# Side-chain changes in a minibinder against ECU10_0060/ECU11_2080i

The target is the uncharacterized protein ECU10_0060/ECU11_2080i from Encephalitozoon cuniculi.

Target sequence: MRYLELGCISKTNKLFQKLQDLNPLLNIEIEAYSCKSSRRQRGRFVEKPLGYLLSALELRFPDYDFCGESWGSFRRKTLAEVLNEMTYSISTTHKNSDDVKEFVGFLEVILHRSVSLGGCEIFSYENRMGPFEDCLWYFSFLFFNKKQRRVVMLNAFMSRS

Starting binder sequence: NMKETNYLIDMMSEILVDIMEELKTSDESEDEKAFIIAKASEALSKLIIRRAENEIKEELEKQ

In silico complex, binder last:
Amino acid sequence: MRYLELGCISKTNKLFQKLQDLNPLLNIEIEAYSCKSSRRQRGRFVEKPLGYLLSALELRFPDYDFCGESWGSFRRKTLAEVLNEMTYSISTTHKNSDDVKEFVGFLEVILHRSVSLGGCEIFSYENRMGPFEDCLWYFSFLFFNKKQRRVVMLNAFMSRS
Amino acid sequence: NMKETNYLIDMMSEILVDIMEELKTSDESEDEKAFIIAKASEALSKLIIRRAENEIKEELEKQ
């Protein structure tokens, strides 16, 4: 696994930083990864795509040990479920939920530019004791496209202070 | 009261401009490009229209 540098993602992440002018504790980020190498845990190969998902998380959170993580830390999601969960979570920080709904629709376009969504398996990383432990709330969605050999990770989180 | 909406509109407008520039040289079909632009433009337009409606409501309430 390695970072995949996409121009659209880099510019989009810079614009997400402007949301901190509005709410300094809100963080939204998107990253893309090229699926390349096998992952090992305790001397054993991890199955794909689980190995790819864990390796993407390790690249983003290098200070966290993912060696104990398994499929139990993930939930399969549909795109509709992901969009609804993003709208719900982000709406806790905004006055107008209809504005958030339109923003989430725009995030869908950015995701479509980053990976072919029609060919994706979608996972939610859900671990109460993971790298988001100290956040008020978070979501971490991983979009795996086997044909493209690509993982796109969309994280949002509200820091405590 | 409009600060959040203005930030979202500004950010989405900048992203849309960047998307349109990237689509000029991309390998996507013309139909796929049109869908991407339409979907992003629709989301942005709804925010702009909602802002305008709120501004009109506020002006009428002052009368």

All structures and binding outcomes here come from prediction rather than measurement.

## 1. Alanine in place of Asn1

Would a binder with alanine in place of Asn1 bind better or worse than the starting design?

Neither; predicted binding is about the same. Both side chains, at the binder's N-terminal tip, only graze the target's Lys95, so little seems at stake. The starting design remains the incumbent, the best so far and the basis for the next mutant.

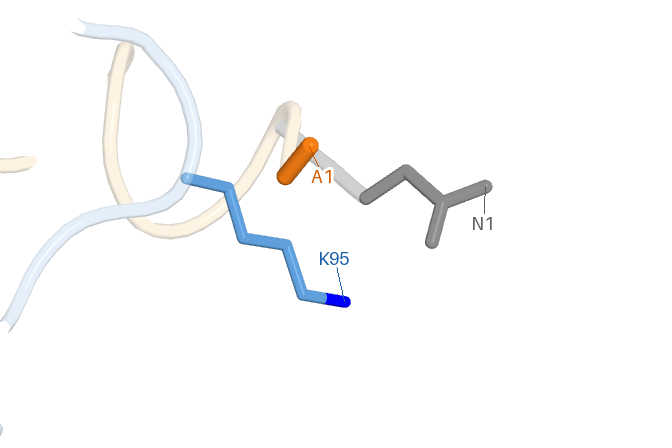
Alanine (orange) in place of Asn1 (gray), with the target's Lys95 (blue). These views use one predicted model apiece and draw its polar contacts as dashes; the text counts only contacts that most of the models share.

## 2. Serine in place of Thr5

How does serine in place of Thr5 affect complex formation?

Complex formation is predicted to be disfavoured. Thr5, in the binder's first helix, rests against the target's Asp99 and hydrogen-bonds to it, while serine hardly reaches it. Threonine's methyl group may supply packing and help orient the hydroxyl.

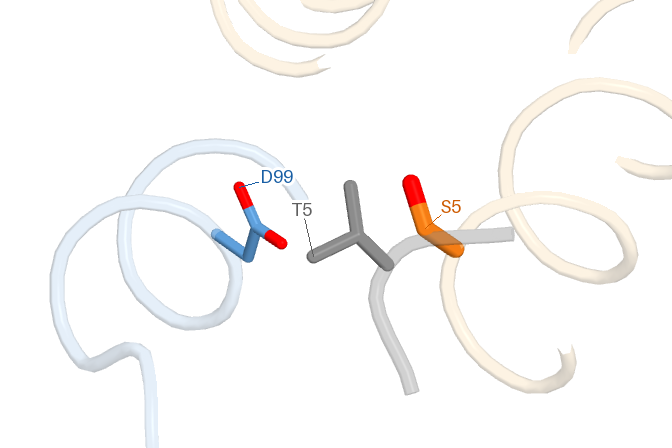
Serine in place of Thr5, with the target's Asp99.

## 3. Threonine in place of Lys3

Does threonine in place of Lys3 damage binding?

It doesn't; modelled binding is stable. Either residue, early in the first helix, merely brushes the target's Leu22, which suggests a peripheral position. The incumbent stays.

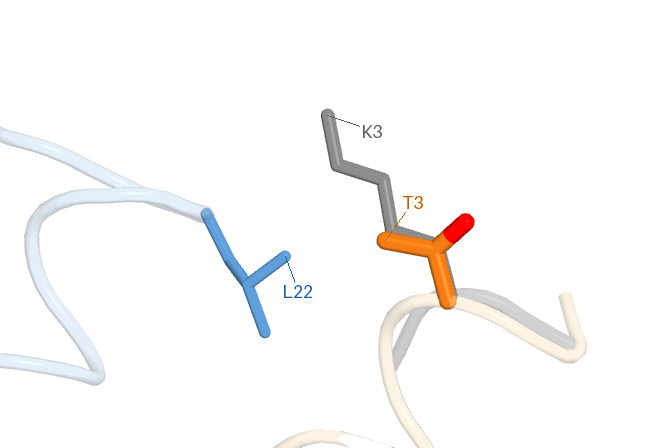
Threonine in place of Lys3, with the target's Leu22.

## 4. Glutamine in place of Arg50

What is the binding outcome of glutamine in place of Arg50?

Impaired binding is predicted. Arg50, in the binder's second helix, lies against the target's Asp98 and forms a salt bridge with Asp99. Glutamine keeps the packing but offers Asp99 only a neutral hydrogen bond, so this acidic patch appears to prefer a positive charge.

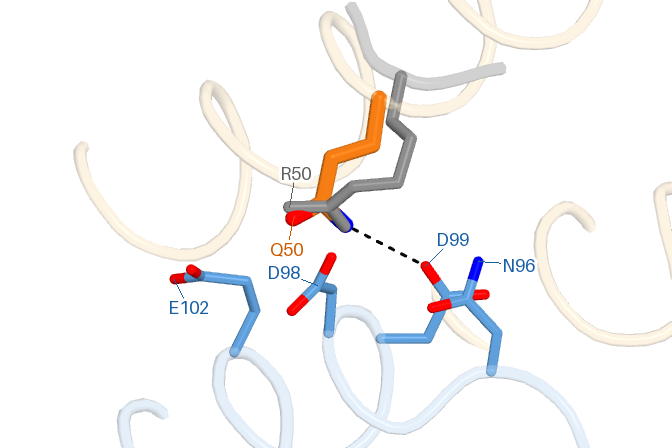
Glutamine in place of Arg50, with the target's Asn96, Asp98, Asp99 and Glu102.

## 5. Methionine in place of Glu22

Would the mutant with methionine in place of Glu22 bind better or worse than the incumbent?

Worse, by prediction. From the first helix, Glu22 hydrogen-bonds to the backbone of the target's Cys8 and pairs with its Arg113. Methionine touches both but makes neither polar interaction, a likely cause. The binder's Glu28 also loses its salt bridge to that arginine.

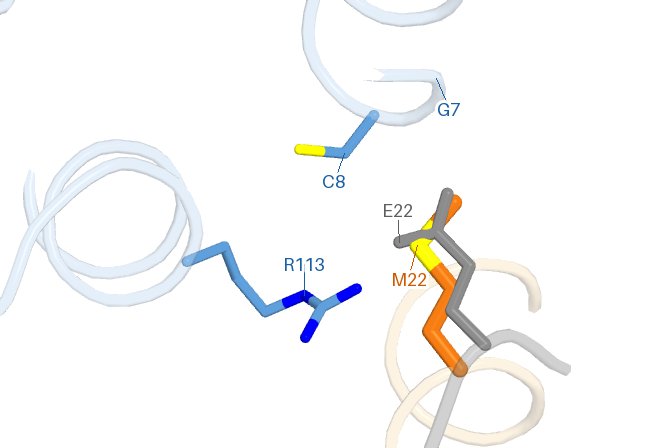
Methionine in place of Glu22, with the target's Gly7, Cys8 and Arg113.

## 6. Phenylalanine in place of Lys39

What does phenylalanine in place of Lys39 do to complex formation?

It is predicted to have little effect, so the incumbent stays. Lys39, in the second helix, contacts the target's Val109 and forms a salt bridge with Glu108. Phenylalanine gives up that bridge and lies over the target's Gly105 and Val109, where nonpolar packing may offset the loss.

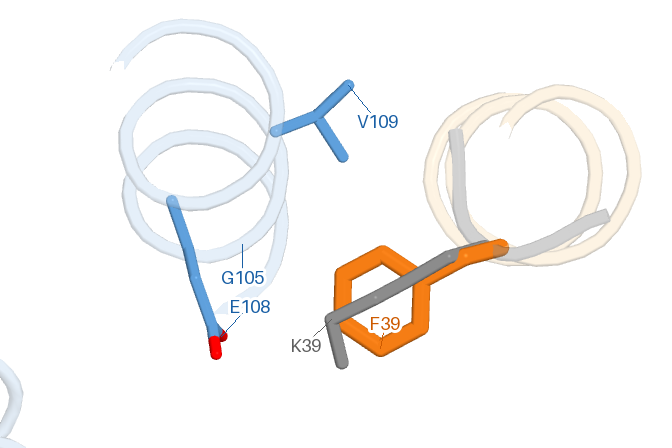
Phenylalanine in place of Lys39, with the target's Gly105, Glu108 and Val109.

## 7. Aspartate in place of Glu22

Does aspartate in place of Glu22 damage binding?

It doesn't; computed binding holds steady, and the incumbent stands. The shorter acid loses the salt bridge to the target's Arg113 but keeps the backbone hydrogen bond to Cys8. Set beside the methionine mutant, this suggests that the hydrogen bond or the negative charge matters more than the bridge itself.

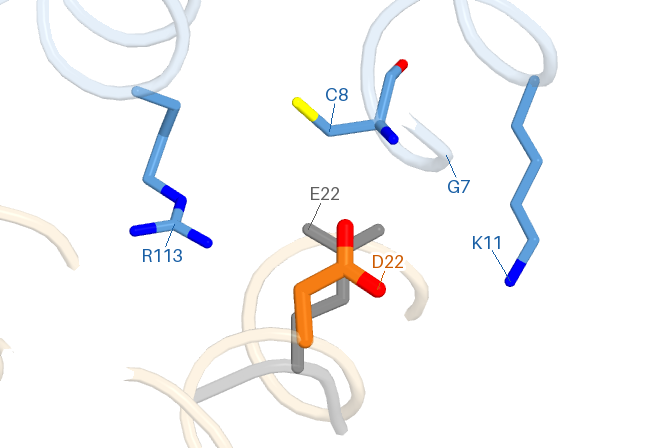
Aspartate in place of Glu22, with the target's Gly7, Cys8, Lys11 and Arg113.

## 8. Methionine in place of Lys39

How does binding fare with methionine in place of Lys39?

Slightly improved binding is predicted, and this mutant becomes the incumbent. Methionine forfeits lysine's salt bridge but still lies along the target's Glu108 and Val109, and also reaches His112. As with phenylalanine, packing seems able to stand in for charge.

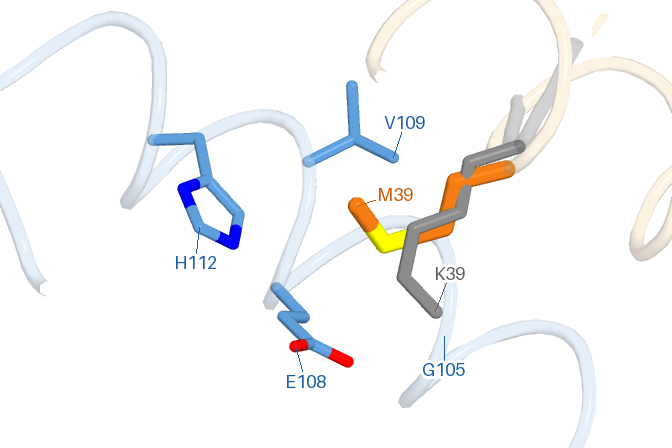
Methionine in place of Lys39, with the target's Gly105, Glu108, Val109 and His112.

## 9. Tyrosine in place of Glu32

Would the mutant with tyrosine in place of Glu32 bind better or worse than the incumbent?

Far better, according to the prediction, and the change is carried forward with Met39. Glu32, in the second helix, has no lasting contact with the target. Tyrosine hydrogen-bonds to the target's Arg113 and the backbone of His112. Its rigid ring plausibly holds the hydroxyl where it can anchor this end of the interface.

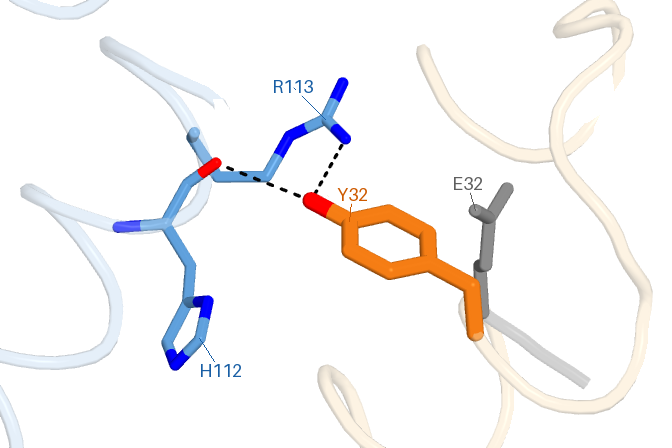
Tyrosine in place of Glu32, with the target's His112 and Arg113.

## 10. Tryptophan in place of Tyr7

How does tryptophan in place of Tyr7 affect complex formation?

It is predicted to leave complex formation about the same, so tyrosine stays. In the incumbent's first helix, Tyr7 hydrogen-bonds to the backbone of the target's Leu15 and touches its Lys18, Leu19 and Leu22. Tryptophan retains only Lys18. The contacts don't explain why this costs so little.

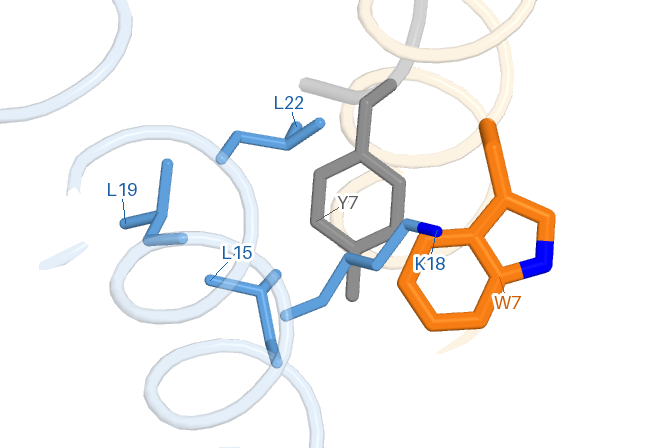
Tryptophan in place of Tyr7, with the target's Leu15, Lys18, Leu19 and Leu22.

## 11. Lysine in place of Ala43

Does lysine in place of Ala43 damage binding?

It does; predicted binding suffers. Ala43, in the second helix, sits against the target's Glu102, whereas lysine meets its Gly105 and Phe106. A charge is probably unwelcome on that nonpolar surface, and the binder's Arg50 also loses a salt bridge to Glu102.

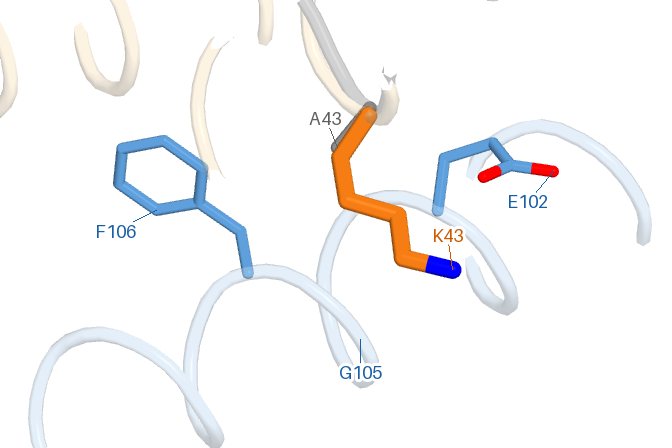
Lysine in place of Ala43, with the target's Glu102, Gly105 and Phe106.

## 12. Leucine in place of Ala43

What is the binding outcome of leucine in place of Ala43?

Improved binding is predicted, and Leu43 joins Tyr32 and Met39 in the incumbent. Leucine keeps alanine's contact with the target's Glu102 and adds Phe106. Lysine also reaches that ring, so the benefit probably comes from covering it with an uncharged, hydrophobic side chain.

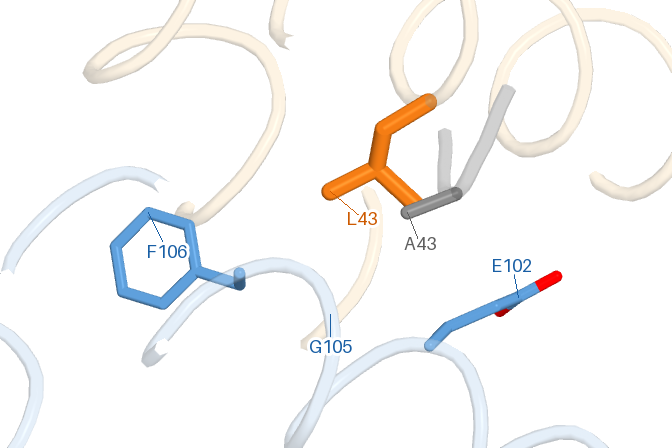
Leucine in place of Ala43, with the target's Glu102, Gly105 and Phe106.

## 13. Histidine in place of Leu47

Would the mutant with histidine in place of Leu47 bind better or worse than the incumbent?

It is expected to bind worse. Both residues meet the target's Glu102 from the second helix, so the local contacts offer no clear reason. The polar ring may disturb its neighbours, since the binder's Thr5 loses its hold on the target's Asp99.

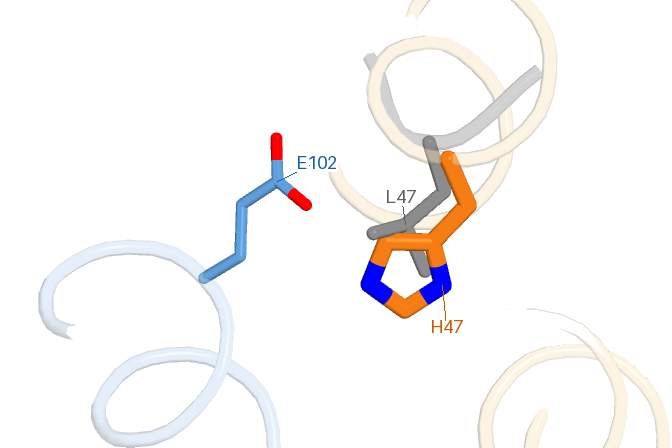
Histidine in place of Leu47, with the target's Glu102.

## 14. Tyrosine in place of Thr5

What does tyrosine in place of Thr5 do to complex formation?

Complex formation is predicted to be slightly disfavoured. Unlike serine, tyrosine preserves threonine's hydrogen bond and packing with the target's Asp99. Its bulk may shift the first helix, however, as the binder's Met12 parts from the target's Glu102 and Phe103.

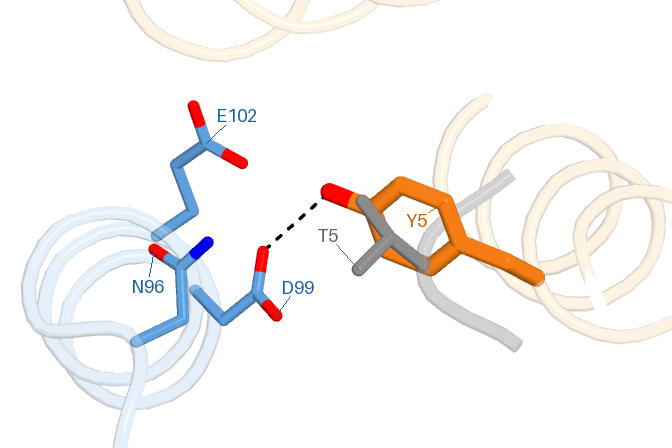
Tyrosine in place of Thr5, with the target's Asn96, Asp99 and Glu102.

## 15. Glutamate in place of Met12

Does glutamate in place of Met12 damage binding?

It does; modelled binding weakens. Met12, in the first helix, nestles against the target's Glu102, Phe103 and Phe106. Glutamate loses Phe103 and sets a negative charge beside the target's Leu15 and Phe106, close to Glu102. Charge burial and repulsion probably both contribute.

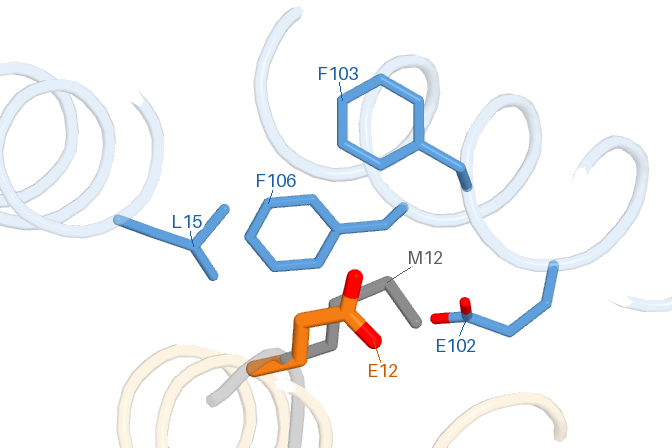
Glutamate in place of Met12, with the target's Leu15, Glu102, Phe103 and Phe106.

## What this target wants from a binder

The best design overall carries Tyr32, Met39 and Leu43, and is predicted to bind far better than the start, with a confidently modelled interface.

Final sequence: NMKETNYLIDMMSEILVDIMEELKTSDESEDYKAFIIAMASELLSKLIIRRAENEIKEELEKQ

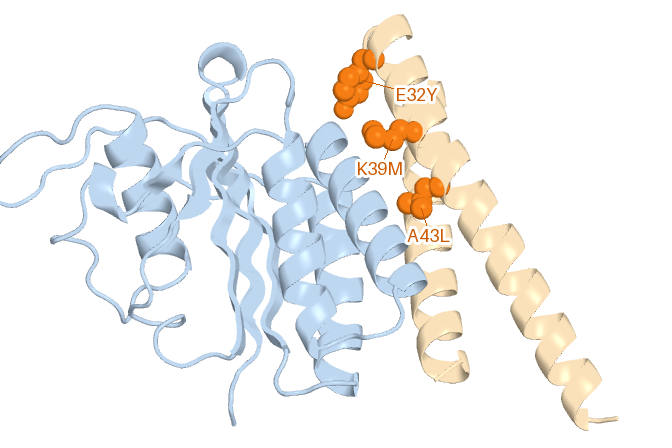
The final complex, with the target pale blue, the binder pale orange, and its Tyr32, Met39 and Leu43 side chains as orange spheres.

The predictions favour a hydrophobic centre, with the binder's Met12 and Leu43 on the target's Phe106, alongside the binder's untested Ile15 and Leu16. Methionine at binder position 39 adds a little, while tyrosine at 32, hydrogen-bonding to the target's His112 and Arg113, gives the largest gain.

Around that centre, they favour threonine at binder position 5 and a positive charge at 50, both facing the target's Asp99, with an acid at 22 and leucine at 47. Positions 1, 3 and 7 tolerate the changes tried. The predictions argue against serine or, mildly, tyrosine at 5, histidine at 47, removing the charge at 22 or 50, and placing a charge against the target's Phe106 from 12 or 43.